# Substitutions in a nanobody modelled against an anti-sigma B factor antagonist

The target is an anti-sigma B factor antagonist from Rhodospirillaceae.

Target sequence: MILKQQDNTAVVHLSGALTHTAFGRFNDVLDHMRATGAQSYVLDLAEVPFIDSSGIGMLLMSQEVAEQRECSLTLRCVEPAVWSILEQAHVTELFVLEDGRTSEAA

Starting nanobody, numbered sequentially along the chain: QVQLVESGGGSVQAGGSLRLSCAASGTVFLIRAVGWFRQAPGKEREGVAALRVRSGKTYYADSVKGRFTVSLDNAKNTVYLQMNSLKPEDTALYYCAALFRASRRLLDPNEYQYWGQGTQVTVSA

Co-folded model of the target and the binder:
Amino acid sequence: MILKQQDNTAVVHLSGALTHTAFGRFNDVLDHMRATGAQSYVLDLAEVPFIDSSGIGMLLMSQEVAEQRECSLTLRCVEPAVWSILEQAHVTELFVLEDGRTSEAA
Amino acid sequence: QVQLVESGGGSVQAGGSLRLSCAASGTVFLIRAVGWFRQAPGKEREGVAALRVRSGKTYYADSVKGRFTVSLDNAKNTVYLQMNSLKPEDTALYYCAALFRASRRLLDPNEYQYWGQGTQVTVSA
């Protein structure tokens, strides 16, 4: 996972499957979010091919950190398979999705 | 899913007061912030006041600061907007709105996901 900050926005480039095995690496993301002075966070999921219930839990934890810091959180570049999992779990309304997906394009 | 119902609108003369209510029902535990917005004819909807549910922190547009107070009654799942020293410029359709996600811009209507039907406030000179 690669961390970049430009101005008041911190961008985290996530990679690999977001499952329970990613928890240690994702804790480093959460600790960075708590420590930085950013006003906005972006989680880039372009290199995340899969997510399960543990991974959804990790995304929800990042939302809680953003709330505690009174900051915004955006998900971007969500792969279609991951998007479908988030939709089936009915959690898309809990996140800002910068590069939204539309079923009309399919 | 939440339903928001505003009440307390009406007509008042300049200098008067009104108290608006926004009653929330449904999955209210998901609400992170409640905002009050207004729209006058021919104008864009603008943020008036907002409240972060967990911290109780409040935010106000400069045009209403010192005159309006937003508050929350958790037991009733109701947010109030106390409007004092009303001016004709405050005439508008007032909406409450709810937000389920983390945001830094609580007075931006584009941040909000659920909206009430609105209640009319009319302030005559």

All structures and binding effects described here are computed predictions, and none comes from a laboratory measurement.

1. R52K, in the nanobody's CDR2, gives a large predicted loss against the starting sequence, which remains the working design. R52 lies against target E70, whereas the lysine mutant cannot be placed reliably on the target. Positive charge is preserved, so arginine's reach or its broad guanidinium group may matter here.

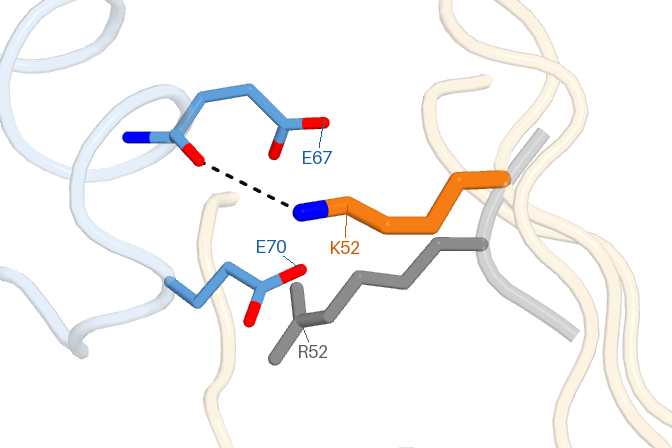
R52K beside target E67 and E70, with the old side chain gray, the new one orange and target residues blue. In every panel, a dashed line is a polar contact in that particular model; the text counts only contacts that most of the models share.

2. S103T, in CDR3, is inferior by the score and is not kept. A backbone-to-backbone hydrogen bond with target C71 gives way to a hydrogen bond with target S72. The nanobody's R52 and Y59 gain polar contacts, but its R32 loses a salt bridge to target E67. The branched side chain may shift the loop unfavorably.

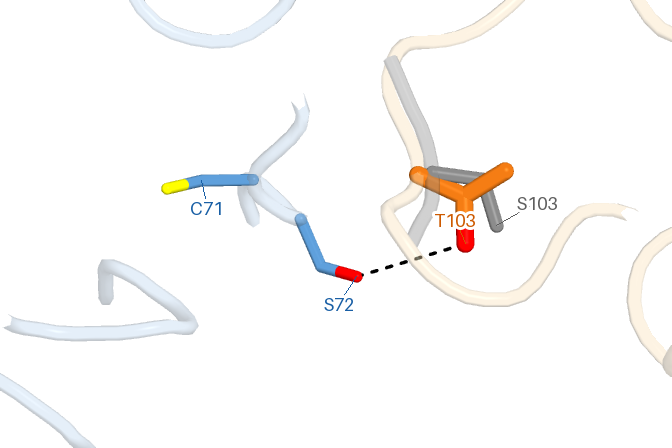
S103T with target C71 and S72.

3. F100Y, in CDR3, is predicted to be harmless but no improvement, and the working design stands. Both rings rest against target E93 and L94, and the added hydroxyl finds no new partner.

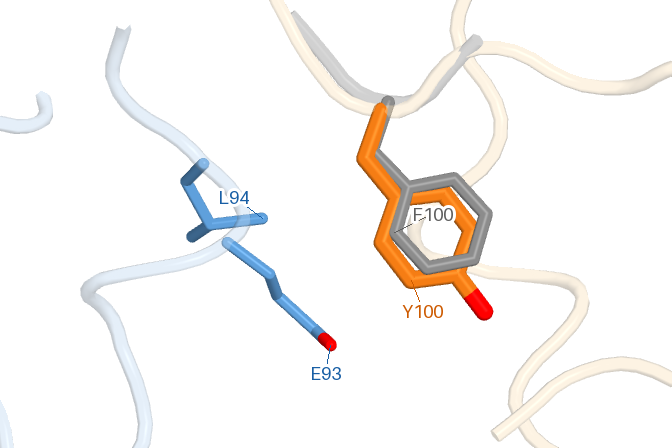
F100Y next to target E93 and L94.

4. A102F, in CDR3, is predicted to be very harmful and is dropped. The alanine sits against A66 and E67 of a target helix while its backbone hydrogen-bonds to target Q63. Phenylalanine leaves no dependable model of the complex, probably because this close approach has no room for so large a ring.

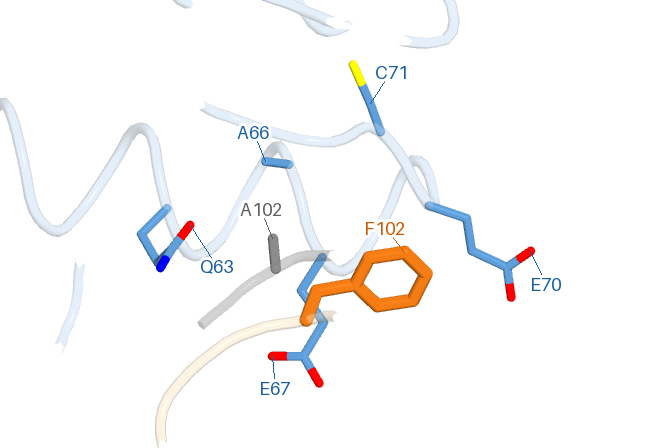
A102F among target Q63, A66, E67, E70 and C71.

5. F100W is far inferior by the score and is also discarded. Phenylalanine contacts target E93 and L94, but with tryptophan the nanobody's placement becomes uncertain. Since tyrosine is tolerated, the wider, fused ring system is the likely obstacle.

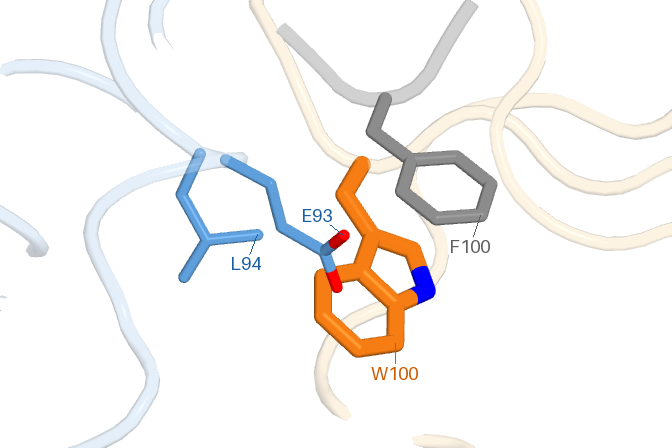
F100W with target E93 and L94.

6. R101T, in CDR3, makes little predicted difference and is not adopted. Threonine keeps the arginine's contacts with target F95 and V96 and adds L94. Elsewhere, the nanobody's R52 and R104 gain polar contacts while its R32 and Q113 each lose one. This largely nonpolar patch does not appear to need a positive charge.

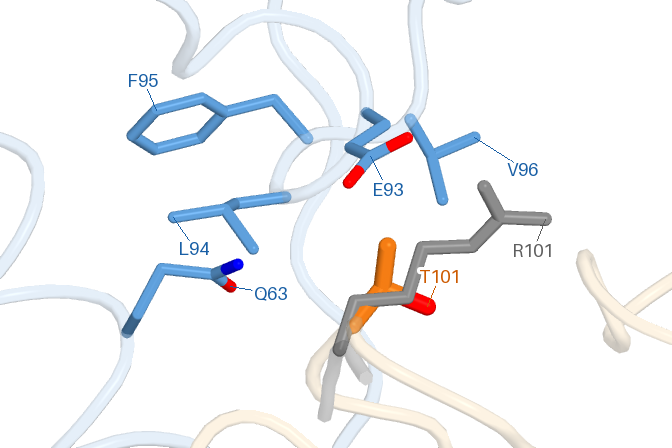
R101T near target Q63, E93, L94, F95 and V96.

7. S103G brings a predicted loss, so serine stays. The backbone hydrogen bond to target C71 disappears, and glycine only grazes target E70 and C71. Its extra flexibility may leave CDR3 less well ordered.

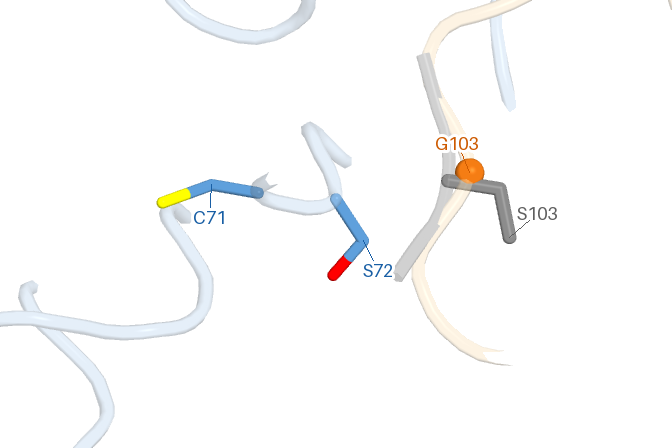
S103G beside target C71 and S72.

8. Y59H/R101S is about level with the working design by the score and is not carried forward. In CDR2, histidine gives up the tyrosine's marginal contact with target E70. Serine only brushes target Q63, L94, F95 and V96, while the backbone of nanobody R104 gains a hydrogen bond to target S72. The effects of the two substitutions cannot be separated.

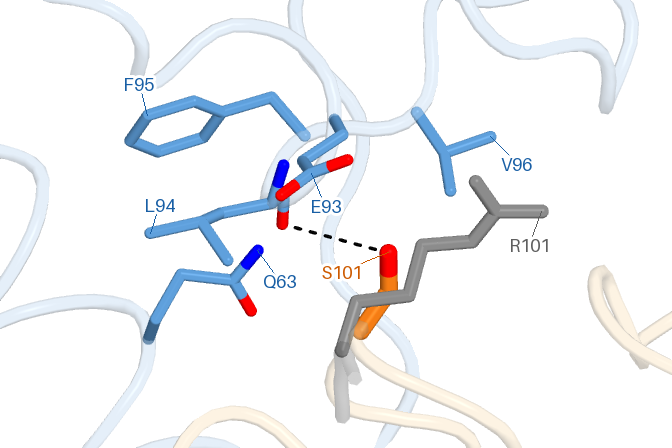
R101S with target Q63, E93, L94, F95 and V96.

9. R101V yields a predicted gain and becomes the working design. Valine nestles against target L94, F95 and V96, and the backbone of nanobody R104 again bonds to target S72. Threonine has nearly the same shape and reaches the same residues without a gain, which suggests that this patch prefers a methyl group to a hydroxyl.

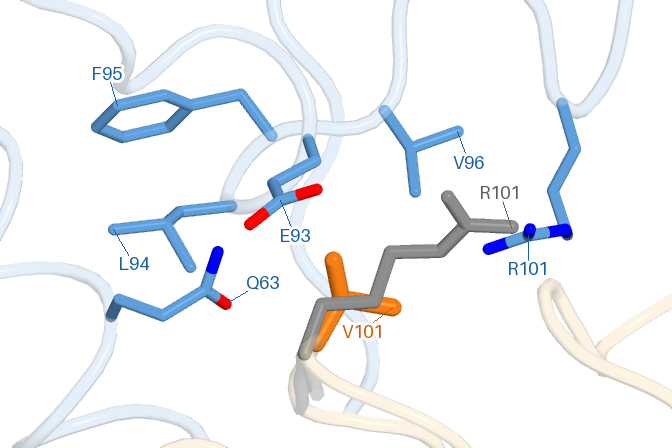
The nanobody's R101V with the target's Q63, E93, L94, F95, V96 and R101.

10. L30I, in CDR1, is predicted to be harmful and is set aside. Leucine touches target L94, whereas isoleucine holds no lasting contact with the target, and a new contact between nanobody R54 and target Q68 does not compensate. Branching closer to the backbone may keep the side chain from reaching L94.

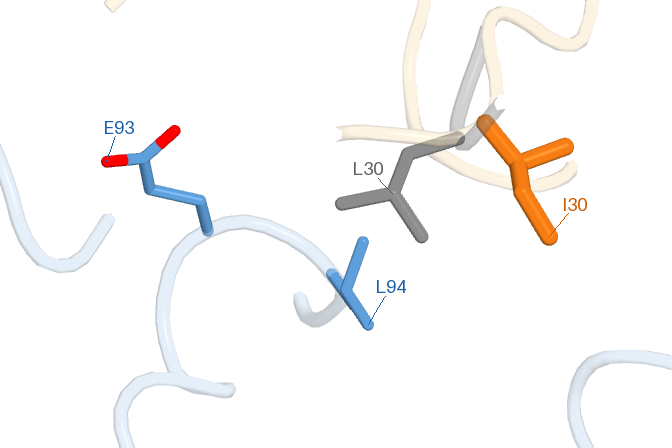
L30I near target E93 and L94.

11. R52I causes a large predicted loss and is not retained. In the working design, R52 forms salt bridges with target E67 and E70. Isoleucine can form neither, and no reliable complex emerges. Together with the lysine mutant, this points to a need for arginine's particular geometry as well as its charge.

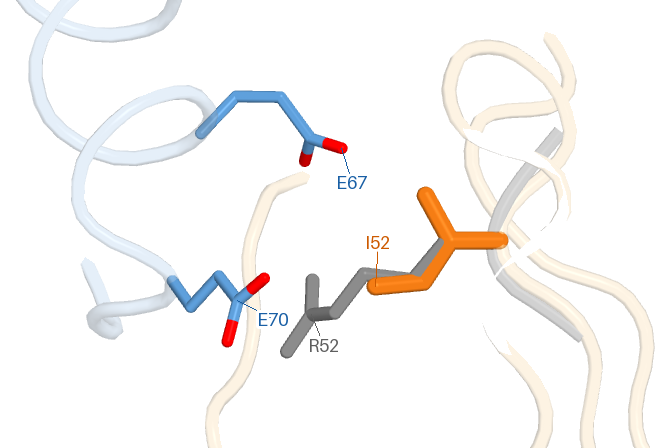
R52I, laid onto the earlier design's pose, with target E67 and E70.

12. A102P is superior by the score and joins R101V in the working design. Proline lies against target Q63, A66 and E67, without alanine's backbone hydrogen bond to Q63. Nanobody F100 also loses contact with target L94, and nanobody R104 loses its bond to target S72. The contacts alone do not explain the gain, but proline may stiffen the loop while fitting where phenylalanine cannot.

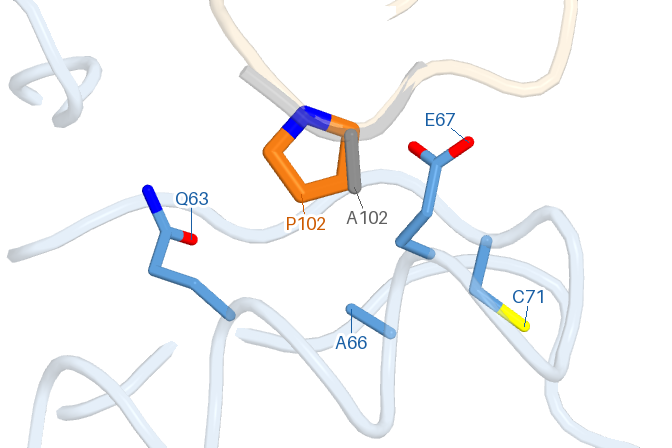
A102P against target Q63, A66, E67 and C71.

13. R32Y, in CDR1, is predicted to be strongly harmful, and arginine is kept. R32 makes salt bridges to E64 and E67 on the target helix, while the tyrosine mutant has no trustworthy bound arrangement. A neutral ring is presumably a poor partner for this acidic pair.

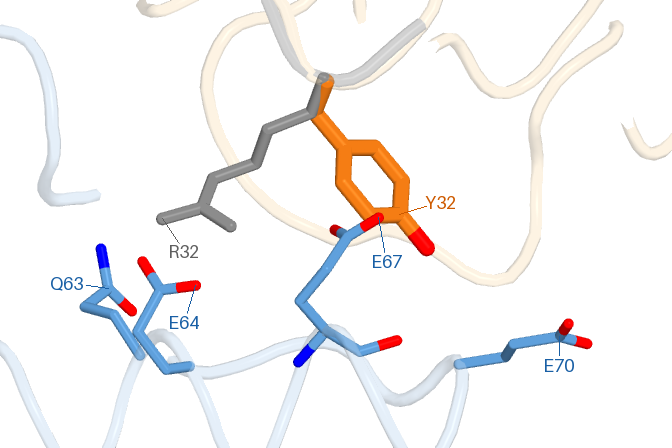
R32Y, laid onto the earlier design's pose, with target Q63, E64, E67 and E70.

14. F100L produces a predicted gain and is added to the working design. Leucine contacts target E93 just as phenylalanine does, and nanobody V101 loses its contact with target F95, so the contacts offer no clear explanation. A preference for less bulk would fit the series, with leucine favored, tyrosine neutral and tryptophan strongly disfavored.

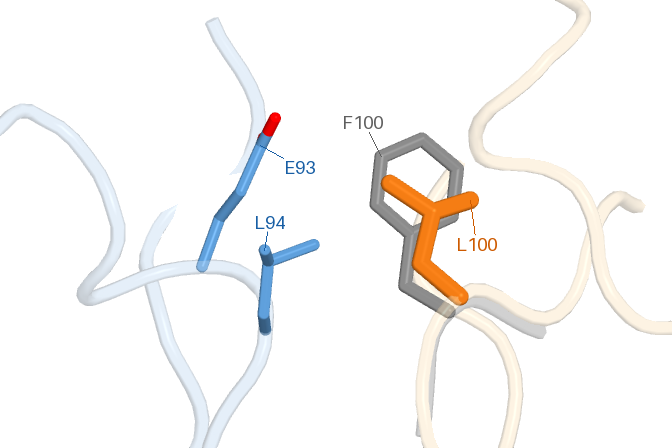
F100L beside target E93 and L94.

15. L30F/R104P is predicted to be helpful, and both substitutions enter the working design. In CDR1, phenylalanine maintains the leucine's contact with target L94. In CDR3, proline trades the arginine's contact with target Q39 for contacts with C71 and S72. Either a broader nonpolar surface or a stiffer loop could contribute, but neither substitution is tested alone.

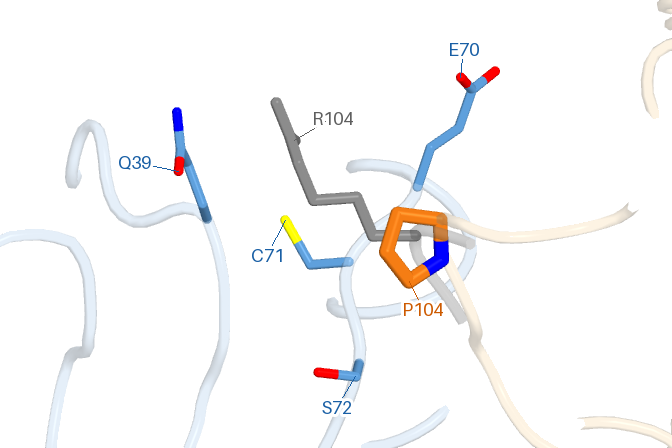
R104P with target Q39, E70, C71 and S72.

16. S103G, now between two prolines, is inferior by the score and is not adopted. Here serine only skims target E70, C71 and S72, whereas glycine forms a backbone hydrogen bond with C71. Nanobody Q1, T27 and Q113 gain hydrogen bonds to target E93, although nanobody Y114 no longer packs against it. These contacts do not account for the loss. Glycine is disfavored both with and without the C71 bond, so its flexibility may be the common cause.

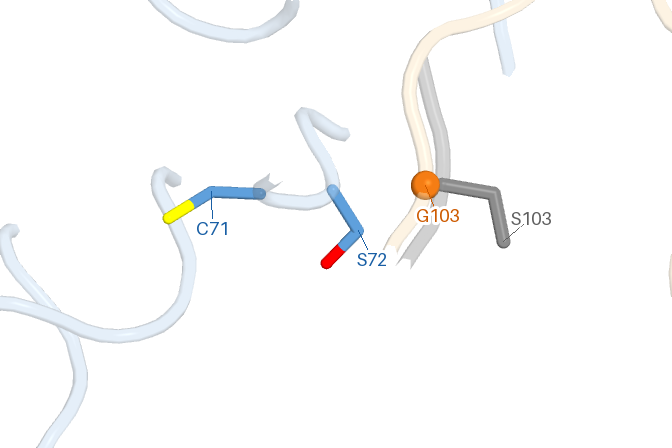
S103G next to target C71 and S72.

The best design overall is mutant 15, which carries L30F/F100L/R101V/A102P/R104P. It is far superior to the starting nanobody by the score, and its interface is modelled with confidence.

Final sequence: QVQLVESGGGSVQAGGSLRLSCAASGTVFFIRAVGWFRQAPGKEREGVAALRVRSGKTYYADSVKGRFTVSLDNAKNTVYLQMNSLKPEDTALYYCAALLVPSPRLLDPNEYQYWGQGTQVTVSA

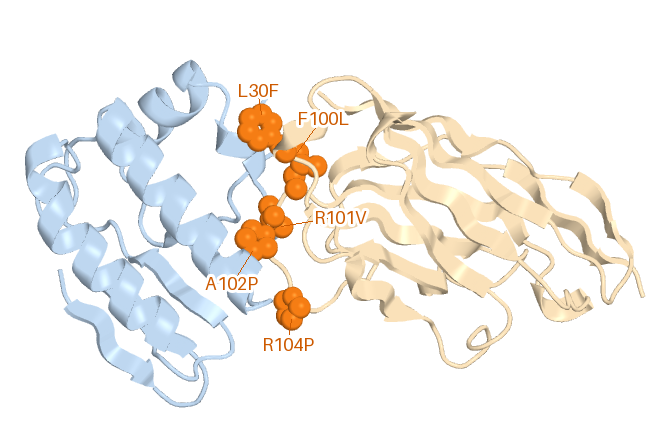
The whole final complex, with the target pale blue, the nanobody pale orange and side chains that differ from the start as orange spheres.

The predictions favor a binder that meets the target's acidic E64, E67 and E70 with positive side chains. Nanobody R32 pairs with E64 and E67, and R52 with E67 and E70, and every replacement tried for these arginines brings a large predicted loss. Nanobody R54 adds a salt bridge to target E64, while K57 and Y59 engage target E70.

Around target E93, L94 and V96, the predictions favor nonpolar side chains: leucine at nanobody position 100, valine at 101, and leucine or phenylalanine at 30, with nanobody Y114 hydrogen-bonding to target E93. Near target Q63, A66, C71 and S72, they favor a compact and probably rigid CDR3, with proline at 102, serine at 103 and proline at 104, the last supported only together with L30F. They disfavor tryptophan at nanobody position 100, phenylalanine at 102, glycine or threonine at 103, and isoleucine at 30.